# Reading a nanobody interface, edit by edit

The target is a protein from a hydrothermal vent metagenome, annotated as a succinate dehydrogenase flavin-adding protein and the antitoxin of the CptAB system.

Target sequence: MSDETSTSTLTGNTFENWRRKSLFLAKRGNLESELLLAKYLETLEEISVEKSKIFRAFLSENDQNLFRWLMTFDPKMPREAVRPPDKYTQLIQEIRENYLK

Starting nanobody: QVQLVETGGGSVQAGDSLTLSCAASERLSRLWTLGWYRQVPGKEREPVAALSVGFGITNYADSVEGRFTISRDNAKNTMYLRMSSLKPEDTAVYYCAATVLLRSGGLIAYWGQGTQVTVSS

Predicted starting complex, target first:
Amino acid sequence: MSDETSTSTLTGNTFENWRRKSLFLAKRGNLESELLLAKYLETLEEISVEKSKIFRAFLSENDQNLFRWLMTFDPKMPREAVRPPDKYTQLIQEIRENYLK
Amino acid sequence: QVQLVETGGGSVQAGDSLTLSCAASERLSRLWTLGWYRQVPGKEREPVAALSVGFGITNYADSVEGRFTISRDNAKNTMYLRMSSLKPEDTAVYYCAATVLLRSGGLIAYWGQGTQVTVSS
């Protein structure tokens, strides 16, 4: 009944290859974003297929957005320009939470 | 709840220096970011300077880089904005701001009430 690919978690060598490429893609022009992303990736031991896709989509966003979403706020900015897409909200919270560990 | 109180605003001449202070009711080391924003009437509040507390990295708006310096004194729970080579265009209400990173990974922002800086030509 279950499908390995639909319910799978990346583990072992598959996970390590994914993490290594993700660390490369996390190198940014903004140092705070790079450091947060690197710390998050280094503390992961596995990741679900679904979350891995969300993480890669997040890495495809531009540096200004990543910095604003991870580090700053501005209640006077237009909501769309400052607020992350809903699909990233939990990931952003997890990245920040991981920094506290 | 973090309370922030700005002091040090005033009227100065172009080319002068002025230092703003922001006293916080919380240890600065417990905050996620510290920053200064400014607002000219009728315009959006804009970022001026920011400090990432855990990383110790400063960021400045292009219009003030090289002229303004953000710093902090953890023992006094106070951050500063040293403004030099002031221009009439720097005239604004200046706000200090801080964010707290919650255990959930969420952020909460706190703002001071603002202090006026006026730079005459």
């Amino acid at each position: 009944m279950s499908d390995e690919t639909s319910t799978s978690t990346l583990t072992g060598n598959t996970f390590e290859n994914w993490r290594r490429k993700s660390l490369f893609l996390a190198k940014r022009g903004n140092l705070e974003s790079e450091l947060l992303l690197a710390k998050y990736l280094e503390t992961l031991e596995e990741i679900s297929v679904e979350k891995s896709k969300i993480f890669r989509a997040f890495l495809s966003e531009n540096d200004q957005n990543l910095f604003r979403w991870l580090m700053t706020f501005d209640p006077k900015m237009p909501r769309e320009a400052v607020r992350p897409p809903d699909k990233y909200t939990q990931l952003i919270q997890e990245i920040r939470e991981n920094y506290l560990k | 709840q973090v309370q922030l109180v700005e002091t040090g605003g005033g009227s100065v001449q172009a080319g002068d220096s002025l230092t703003l202070s922001c006293a916080a009711s919380e240890r600065l080391s417990r905050l996620w970011t510290l920053g200064w924003y400014r607002q000219v009437p009728g315009k959006e509040r804009e970022p001026v300077a920011a400090l990432s507390v855990g990383f110790g990295i400063t960021n400045y708006a292009d219009s003030v880089e090289g002229r303004f310096t953000i710093s902090r004194d953890n023992a006094k729970n106070t951050m500063y904005l040293r403004m030099s080579s002031l221009k009439p265009e720097d005239t604004a209400v200046y706000y200090c701001a801080a964010t707290v990173l919650l255990r959930s990974g969420g952020l909460i922002a706190y703002w001071g009430q603002g202090t006026q800086v006026t730079v005459s030509s």

The site combines hydrophobic residues with charged ones such as target E32 and R96, on helices and an adjoining loop. At the start, binder W32 and F55 cover target L36, M71 and Y99, binder S52 and N59 hydrogen-bond to target E32, and CDR3 rests against target R96 and L100.

All structures and outcomes here come from computation, and none from experiment. Numbering runs sequentially along each chain, not by an antibody scheme. Each trial edits the binder and is compared with the current lead, the best design so far.

## Trial 1: F55L and A109D

What happens with F55L in CDR2 and A109D in CDR3? The pair is predicted to bind worse, and no reliable pose emerges. F55 reaches target E32, L35, L36, M71 and Y99, while A109 has no lasting contact. Leucine may fill that patch less well, but the new charge could also be responsible.

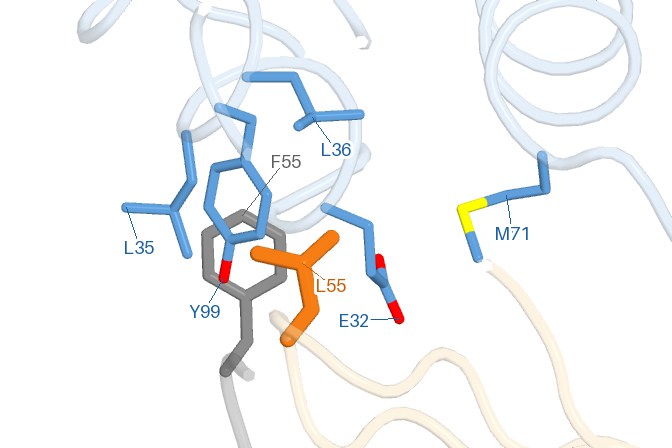
F55L beside target E32, L35, L36, M71 and Y99, with the old side chain gray, the new one orange and target residues blue. In every panel, a dashed line is a polar contact in that particular model; only those that persist from model to model count as bonds in the text.

## Trial 2: L34E

How does a charge in CDR1, L34E, fare? Computed binding goes up, and this becomes the current lead. Neither side chain keeps a contact with the target, so the effect appears indirect. The pose shifts, binder R30 gains a salt bridge to target E97, and binder W32 reaches target R96 and L100.

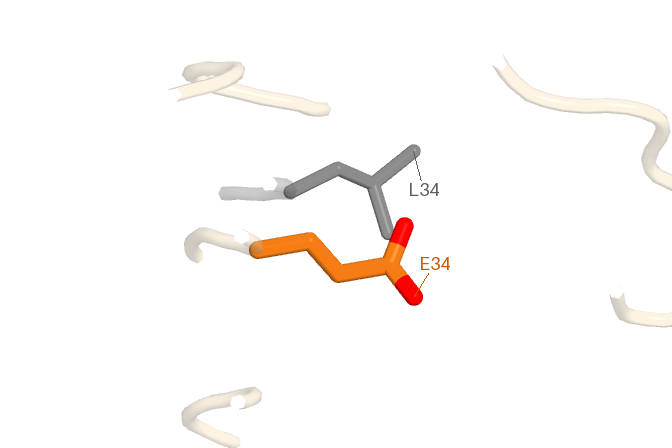
L34E, with no target residue near enough to draw.

## Trial 3: F55S

Can CDR2 exchange a ring for a small polar group, F55S? The predicted loss is large, and the binder cannot be placed with confidence. Serine probably leaves bare the hydrophobic patch that F55 covers, around target L35, L36, M71 and Y99.

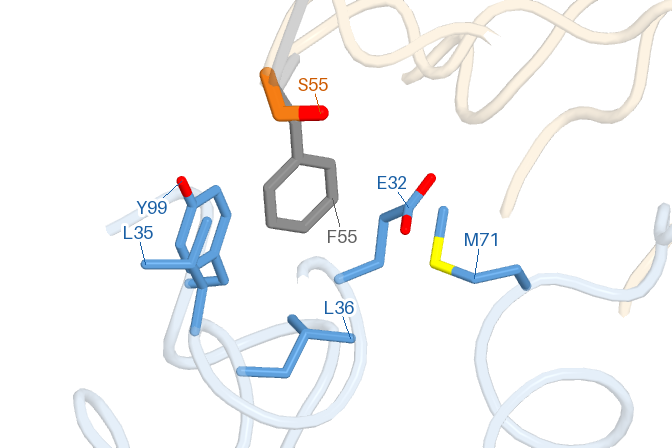
F55S laid onto the earlier pose, beside target E32, L35, L36, M71 and Y99.

## Trial 4: I57A

What about trimming another CDR2 residue, I57A? It is predicted to bind far worse. Isoleucine lies against target L31 and E32, whereas alanine only grazes E32. The pose moves, and binder N59 loses its hydrogen bond to that glutamate. Offering little surface and no polar group, alanine seems unable to hold this edge.

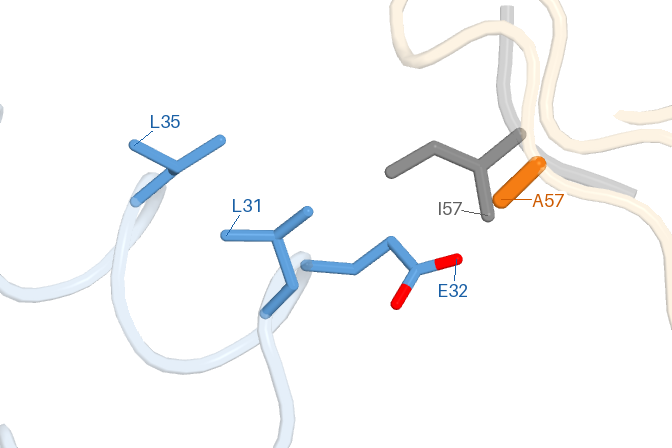
I57A near target L31, E32 and L35.

## Trial 5: S52G and A97P

How do S52G in CDR2 and A97P in CDR3 behave together? Predicted binding is reduced. Glycine gives up the serine's hydrogen bond to target E32, while proline meets target F73 as alanine does. The missing bond is a plausible cause, though the two edits are not separated.

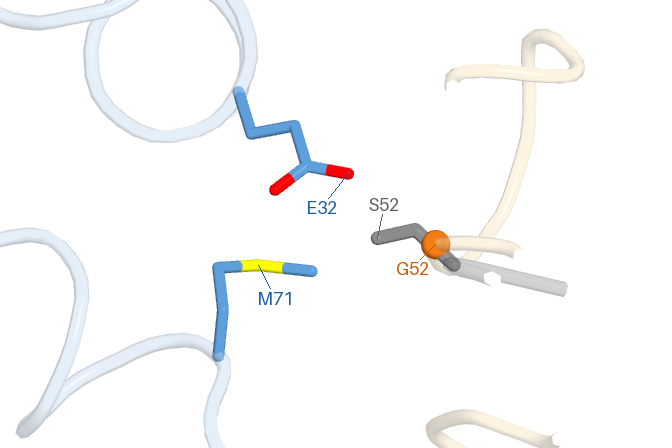
S52G near target E32 and M71.

## Trial 6: A50G and G54L

What if CDR2 shrinks at one position and grows at another, with A50G and G54L? The result is a predicted gain, and both edits enter the current lead. Where glycine only skims target Y99, binder L54 settles against Y99 and L100. Binder G50 brushes target F73, which loses its contacts with binder A97 and T99. The added hydrophobic surface may explain the gain, but neither edit is tested alone.

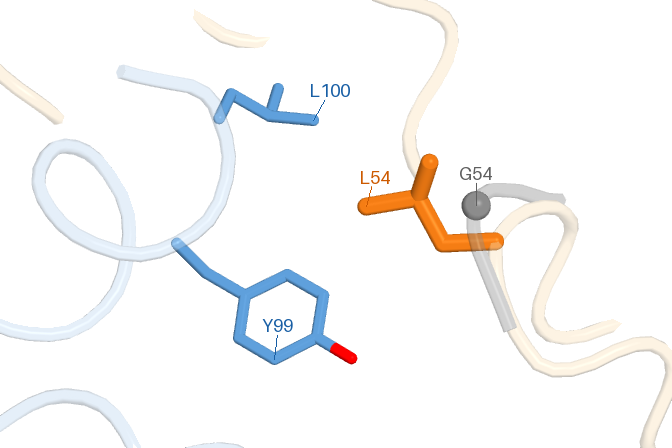
G54L beside target Y99 and L100.

## Trial 7: S52Y and L102F

What do two aromatic rings bring, S52Y in CDR2 and L102F in CDR3? Computed binding goes down. Tyrosine reaches target F67, M71 and F73 and hydrogen-bonds to the F73 backbone. However, the serine's bond to target E32 disappears, as does binder I57's contact with target L31. Binder position 102 stays at the fringe of target E97.

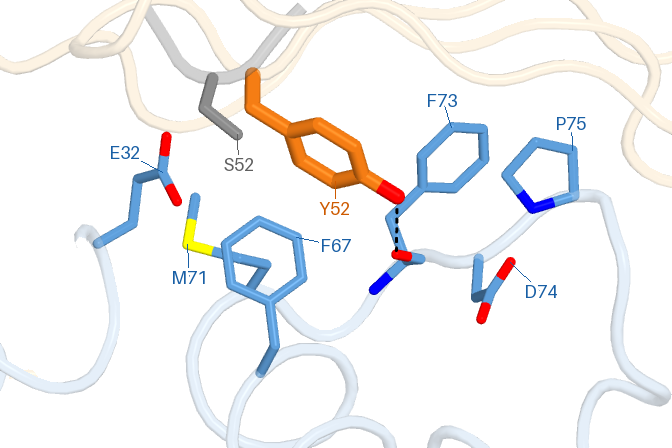
S52Y among target E32, F67, M71, F73, D74 and P75.

## Trial 8: S52Y

And S52Y by itself? It is computed to be strongly unfavorable. The tyrosine makes the same exchange, and binder P47 and Y60 even gain contacts with target F73 and K76. These apparently cannot make up for the weakened hold on target L31 and E32. The comparison suggests that L102F softens the loss, for reasons the contacts do not reveal.

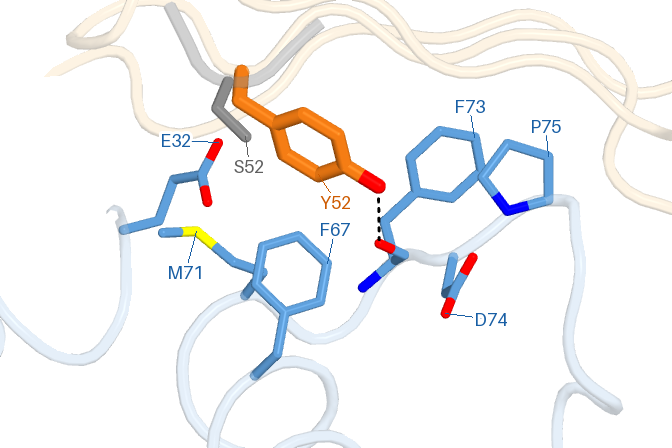
S52Y alone, with target E32, F67, M71, F73, D74 and P75.

## Trial 9: F55S

How does F55S fare now that the binder carries G50 and L54? Predicted binding is again reduced, though less severely, and this time there is a pose to inspect. Serine hydrogen-bonds to target E32 but abandons L35, L36, M71 and Y99, and binder L54 slips off target L100. One polar bond seems poor compensation for an uncovered hydrophobic patch.

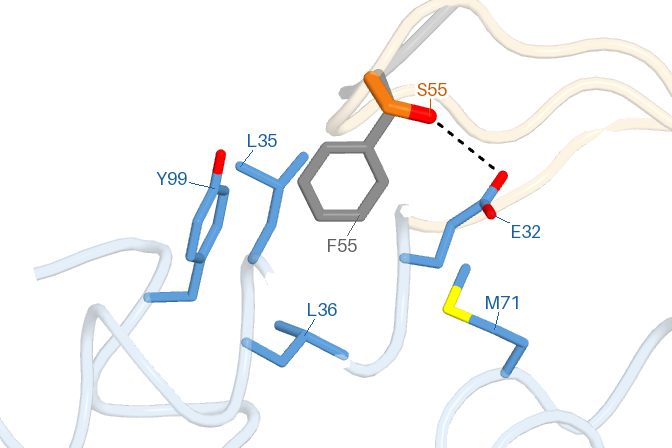
F55S beside target E32, L35, L36, M71 and Y99.

## Trial 10: R30K, T33Q and G105I

What follows from R30K and T33Q in CDR1, with G105I in CDR3? The design is predicted to bind far worse and has no dependable pose. In the current lead, R30 pairs with target E97, T33 lightly touches target M71, and the G105 backbone bonds to target R96. Altered reach or added bulk could disturb any of these, so no single edit can be blamed.

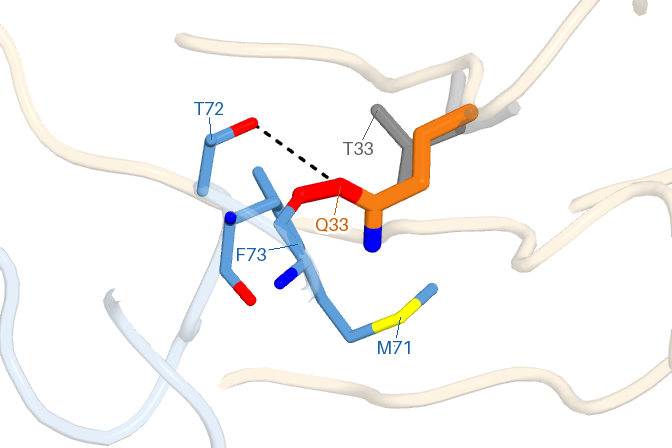
T33Q near target M71, T72 and F73.

## Trial 11: G106S

Does a hydroxyl in CDR3, G106S, make a difference? Predicted binding is essentially unchanged, and the edit is not kept. Glycine grazes target Q93 and R96, and serine adds a hydrogen bond to Q93. Such a bond may do little more than replace one to water.

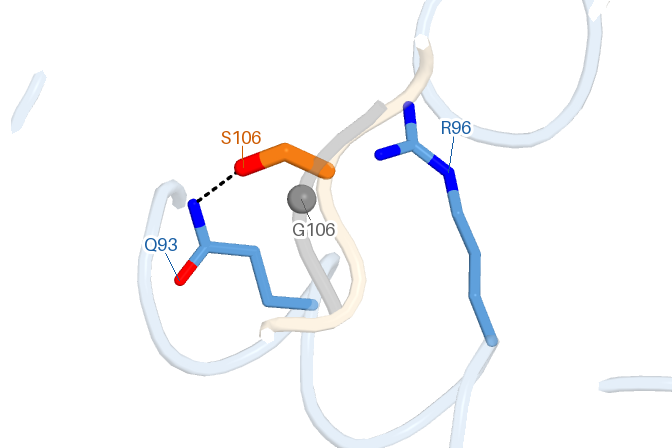
G106S beside target Q93 and R96.

## Trial 12: L101E and L107Q

What if two CDR3 leucines turn polar, as L101E and L107Q? Computed binding drops sharply, and the pose becomes uncertain. Both leucines lean on target R96, with L101 also meeting target L100 and L107 meeting target T72. An acid near arginine may look attractive, but arginine also has a hydrocarbon stem, which may favor nonpolar neighbors here.

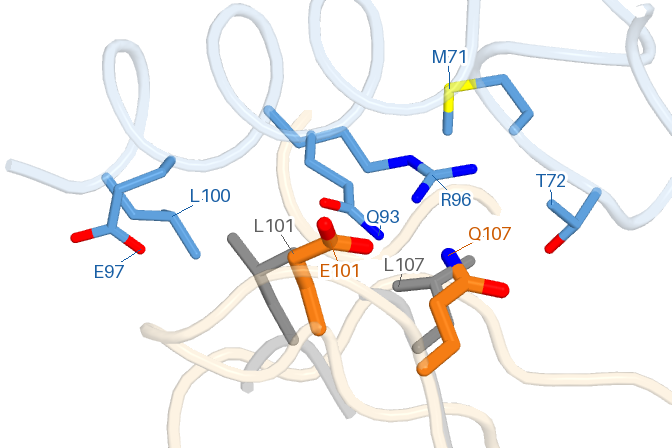
L101E and L107Q laid onto the earlier pose, with target M71, T72, Q93, R96, E97 and L100.

## Trial 13: R30N

How does CDR1 respond to R30N? The edit is computed to be unfavorable. Short, neutral asparagine loses the salt bridge to target E97 and retains only a slight touch on target L100. The pose shifts, and binder W32 and L54 also leave L100. Arginine's length and charge appear to steady this side of the interface.

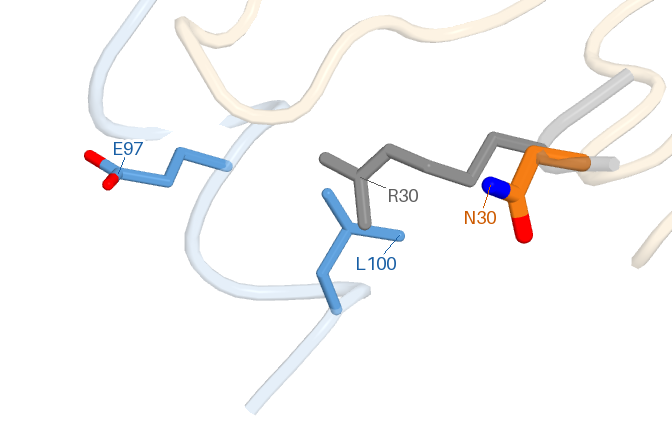
R30N near target E97 and L100.

## Trial 14: S52Y, V53P and F55S

What happens when S52Y and F55S return together in CDR2, joined by V53P? Predicted binding is improved, and all three edits pass into the current lead.

Binder Y52 again takes target F67, M71 and F73. Binder S55 lies against target L31 and E32, supplying a hydrogen bond to E32 in place of the one S52 gives up. Binder L54 leaves target L100 and now covers E32, L35, L36, M71 and Y99, the very set F55 vacates.

Two edits that are predicted losses separately thus seem to work once their old jobs are reassigned. P53 has no lasting target contact and may help shape the loop, but its share is not isolated.

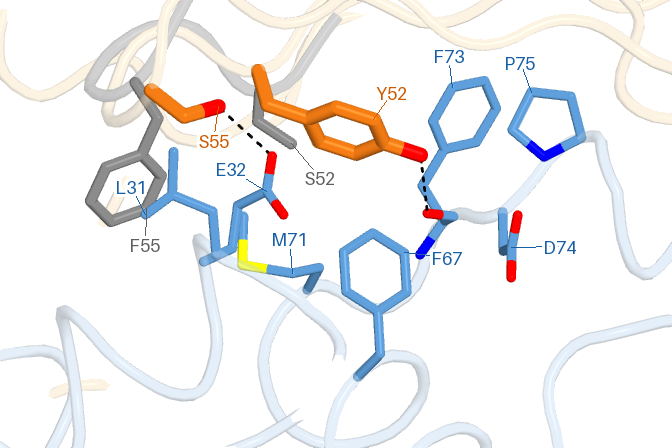
S52Y and F55S with target L31, E32, F67, M71, F73, D74 and P75.

## Trial 15: L54R

What does a charge do in this CDR2, with L54R? It brings a large predicted loss. Arginine leaves the leucine's patch and instead meets target L100, bonding to its backbone. The pose shifts, parting binder W32 from target M71, binder T33 from target F73 and binder Y52 from target F67. A charged group likely suits that hydrophobic patch poorly.

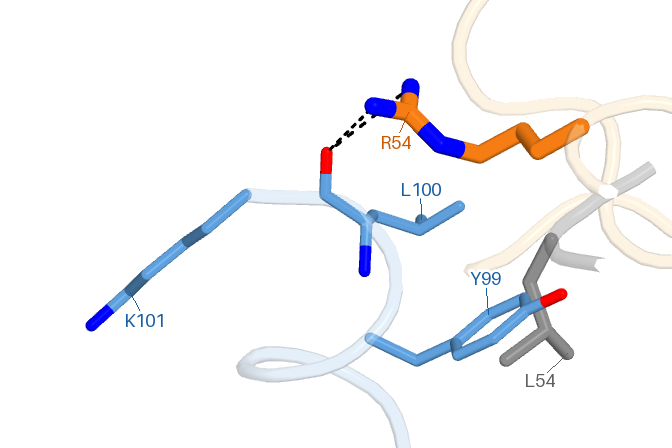
L54R with target Y99, L100 and K101, the old binder laid onto the new pose.

## Trial 16: W32F

Can one aromatic stand in for another in CDR1, as W32F? The variant is predicted to bind much worse, with no trustworthy pose. Tryptophan spans target L36, M71, R96 and L100 and hydrogen-bonds to the backbone of target L70. Phenylalanine is smaller and lacks the ring NH, and either difference could matter.

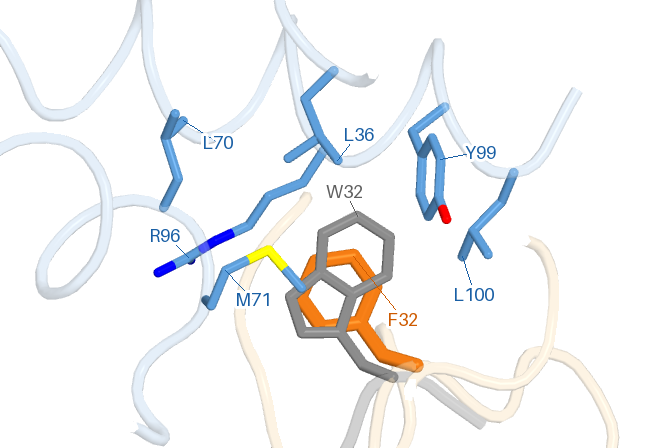
W32F among target L36, L70, M71, R96, Y99 and L100.

## Trial 17: I57N

How about a polar side chain in CDR2, I57N? Computed binding goes up, and the edit joins the current lead. Isoleucine by now touches only target L31, and asparagine trades that for a hydrogen bond to target E32. Unlike the earlier alanine, it offers the glutamate a partner, which may be what this edge favors.

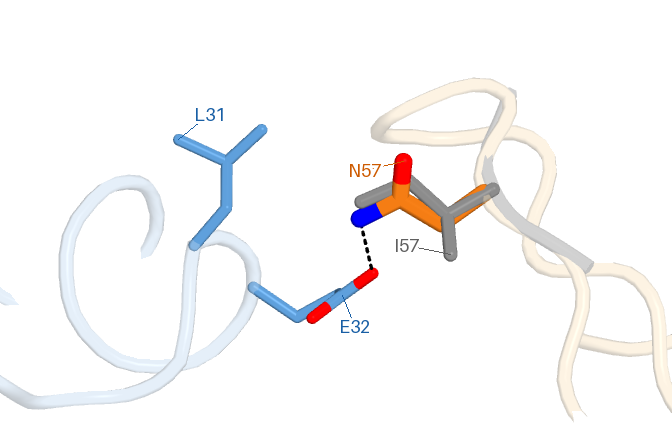
I57N beside target L31 and E32.

## Trial 18: Y52K, S55D and R103M

What comes of Y52K and S55D in CDR2, with R103M in CDR3? Together they are computed to be highly unfavorable, and no convincing pose is found. Lysine removes the ring lying against target F67, M71 and F73. Aspartate replaces a hydrogen-bond partner of target E32 with a like charge. R103 only skirts target E97, so the CDR2 edits are likelier causes, though none is isolated.

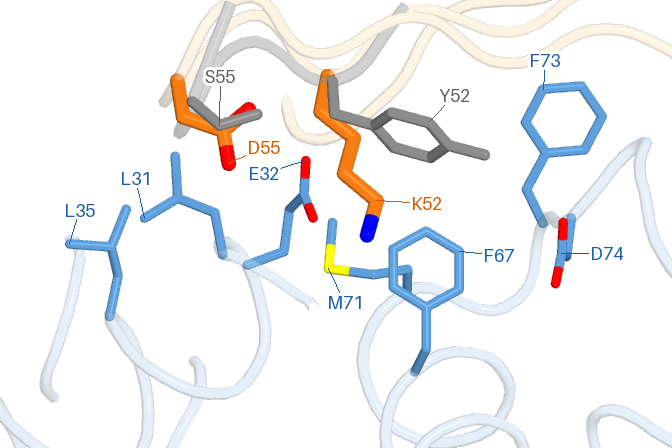
Y52K and S55D laid onto the earlier pose, with target L31, E32, L35, F67, M71, F73 and D74.

## Trial 19: E34V and L101I

And what of two branched side chains, E34V in CDR1 and L101I in CDR3? The design is predicted to bind worse. Binder position 34 still only brushes target F73, and I101 keeps the contacts with target R96 and L100. Yet binder R30 loses its salt bridge to target E97. Since that bridge arrives with L34E, the glutamate may support it indirectly, although L101I could also contribute.

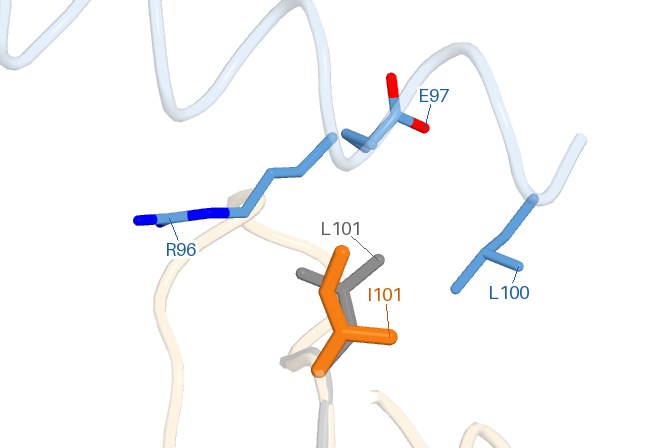
L101I beside target R96, E97 and L100.

## The resulting design

The best design is that of trial 17, carrying L34E, A50G, S52Y, V53P, G54L, F55S and I57N. It is predicted to bind far better than the start, with a confidently modelled interface.

Final nanobody: QVQLVETGGGSVQAGDSLTLSCAASERLSRLWTEGWYRQVPGKEREPVAGLYPLSGNTNYADSVEGRFTISRDNAKNTMYLRMSSLKPEDTAVYYCAATVLLRSGGLIAYWGQGTQVTVSS

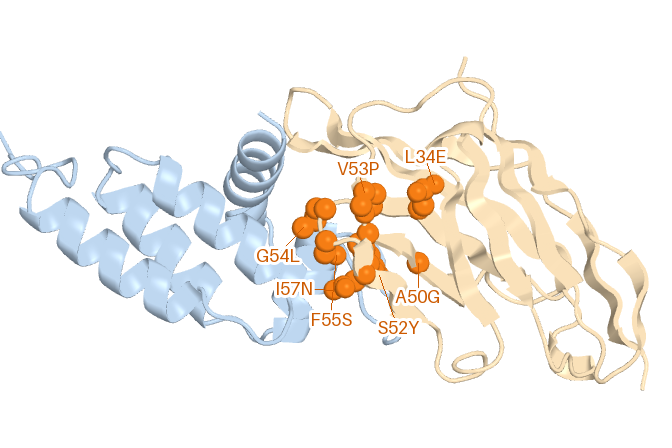
The final complex, target pale blue and binder pale orange, with side chains that differ from the start as orange spheres.

## What this target wants

The predictions favor hydrophobic cover over target L35, L36, M71 and Y99, supplied first by binder F55 and finally by L54. Beside it they favor tryptophan at binder position 32, with its bond to the target L70 backbone. Target E32 is well served by neutral hydrogen-bond donors, here binder S55 and N57. Binder Y52 suits target F67, M71 and F73, but its predicted gain comes only together with P53 and S55.

On the other flank, the predictions favor binder R30 opposite target E97, an indirect contribution from binder E34, and leucines at binder 101 and 107 against target R96. The framework completes the modelled interface, with binder Y37 and P47 against target F73, and binder D62 and E65 paired with target K76, though no trial edits these.

The predictions argue against putting charge into the hydrophobic patch, shrinking binder W32, making both CDR3 leucines polar and, less certainly, placing an acid beside target E32. Above all, they disfavor giving up a central contact unless another residue takes it over.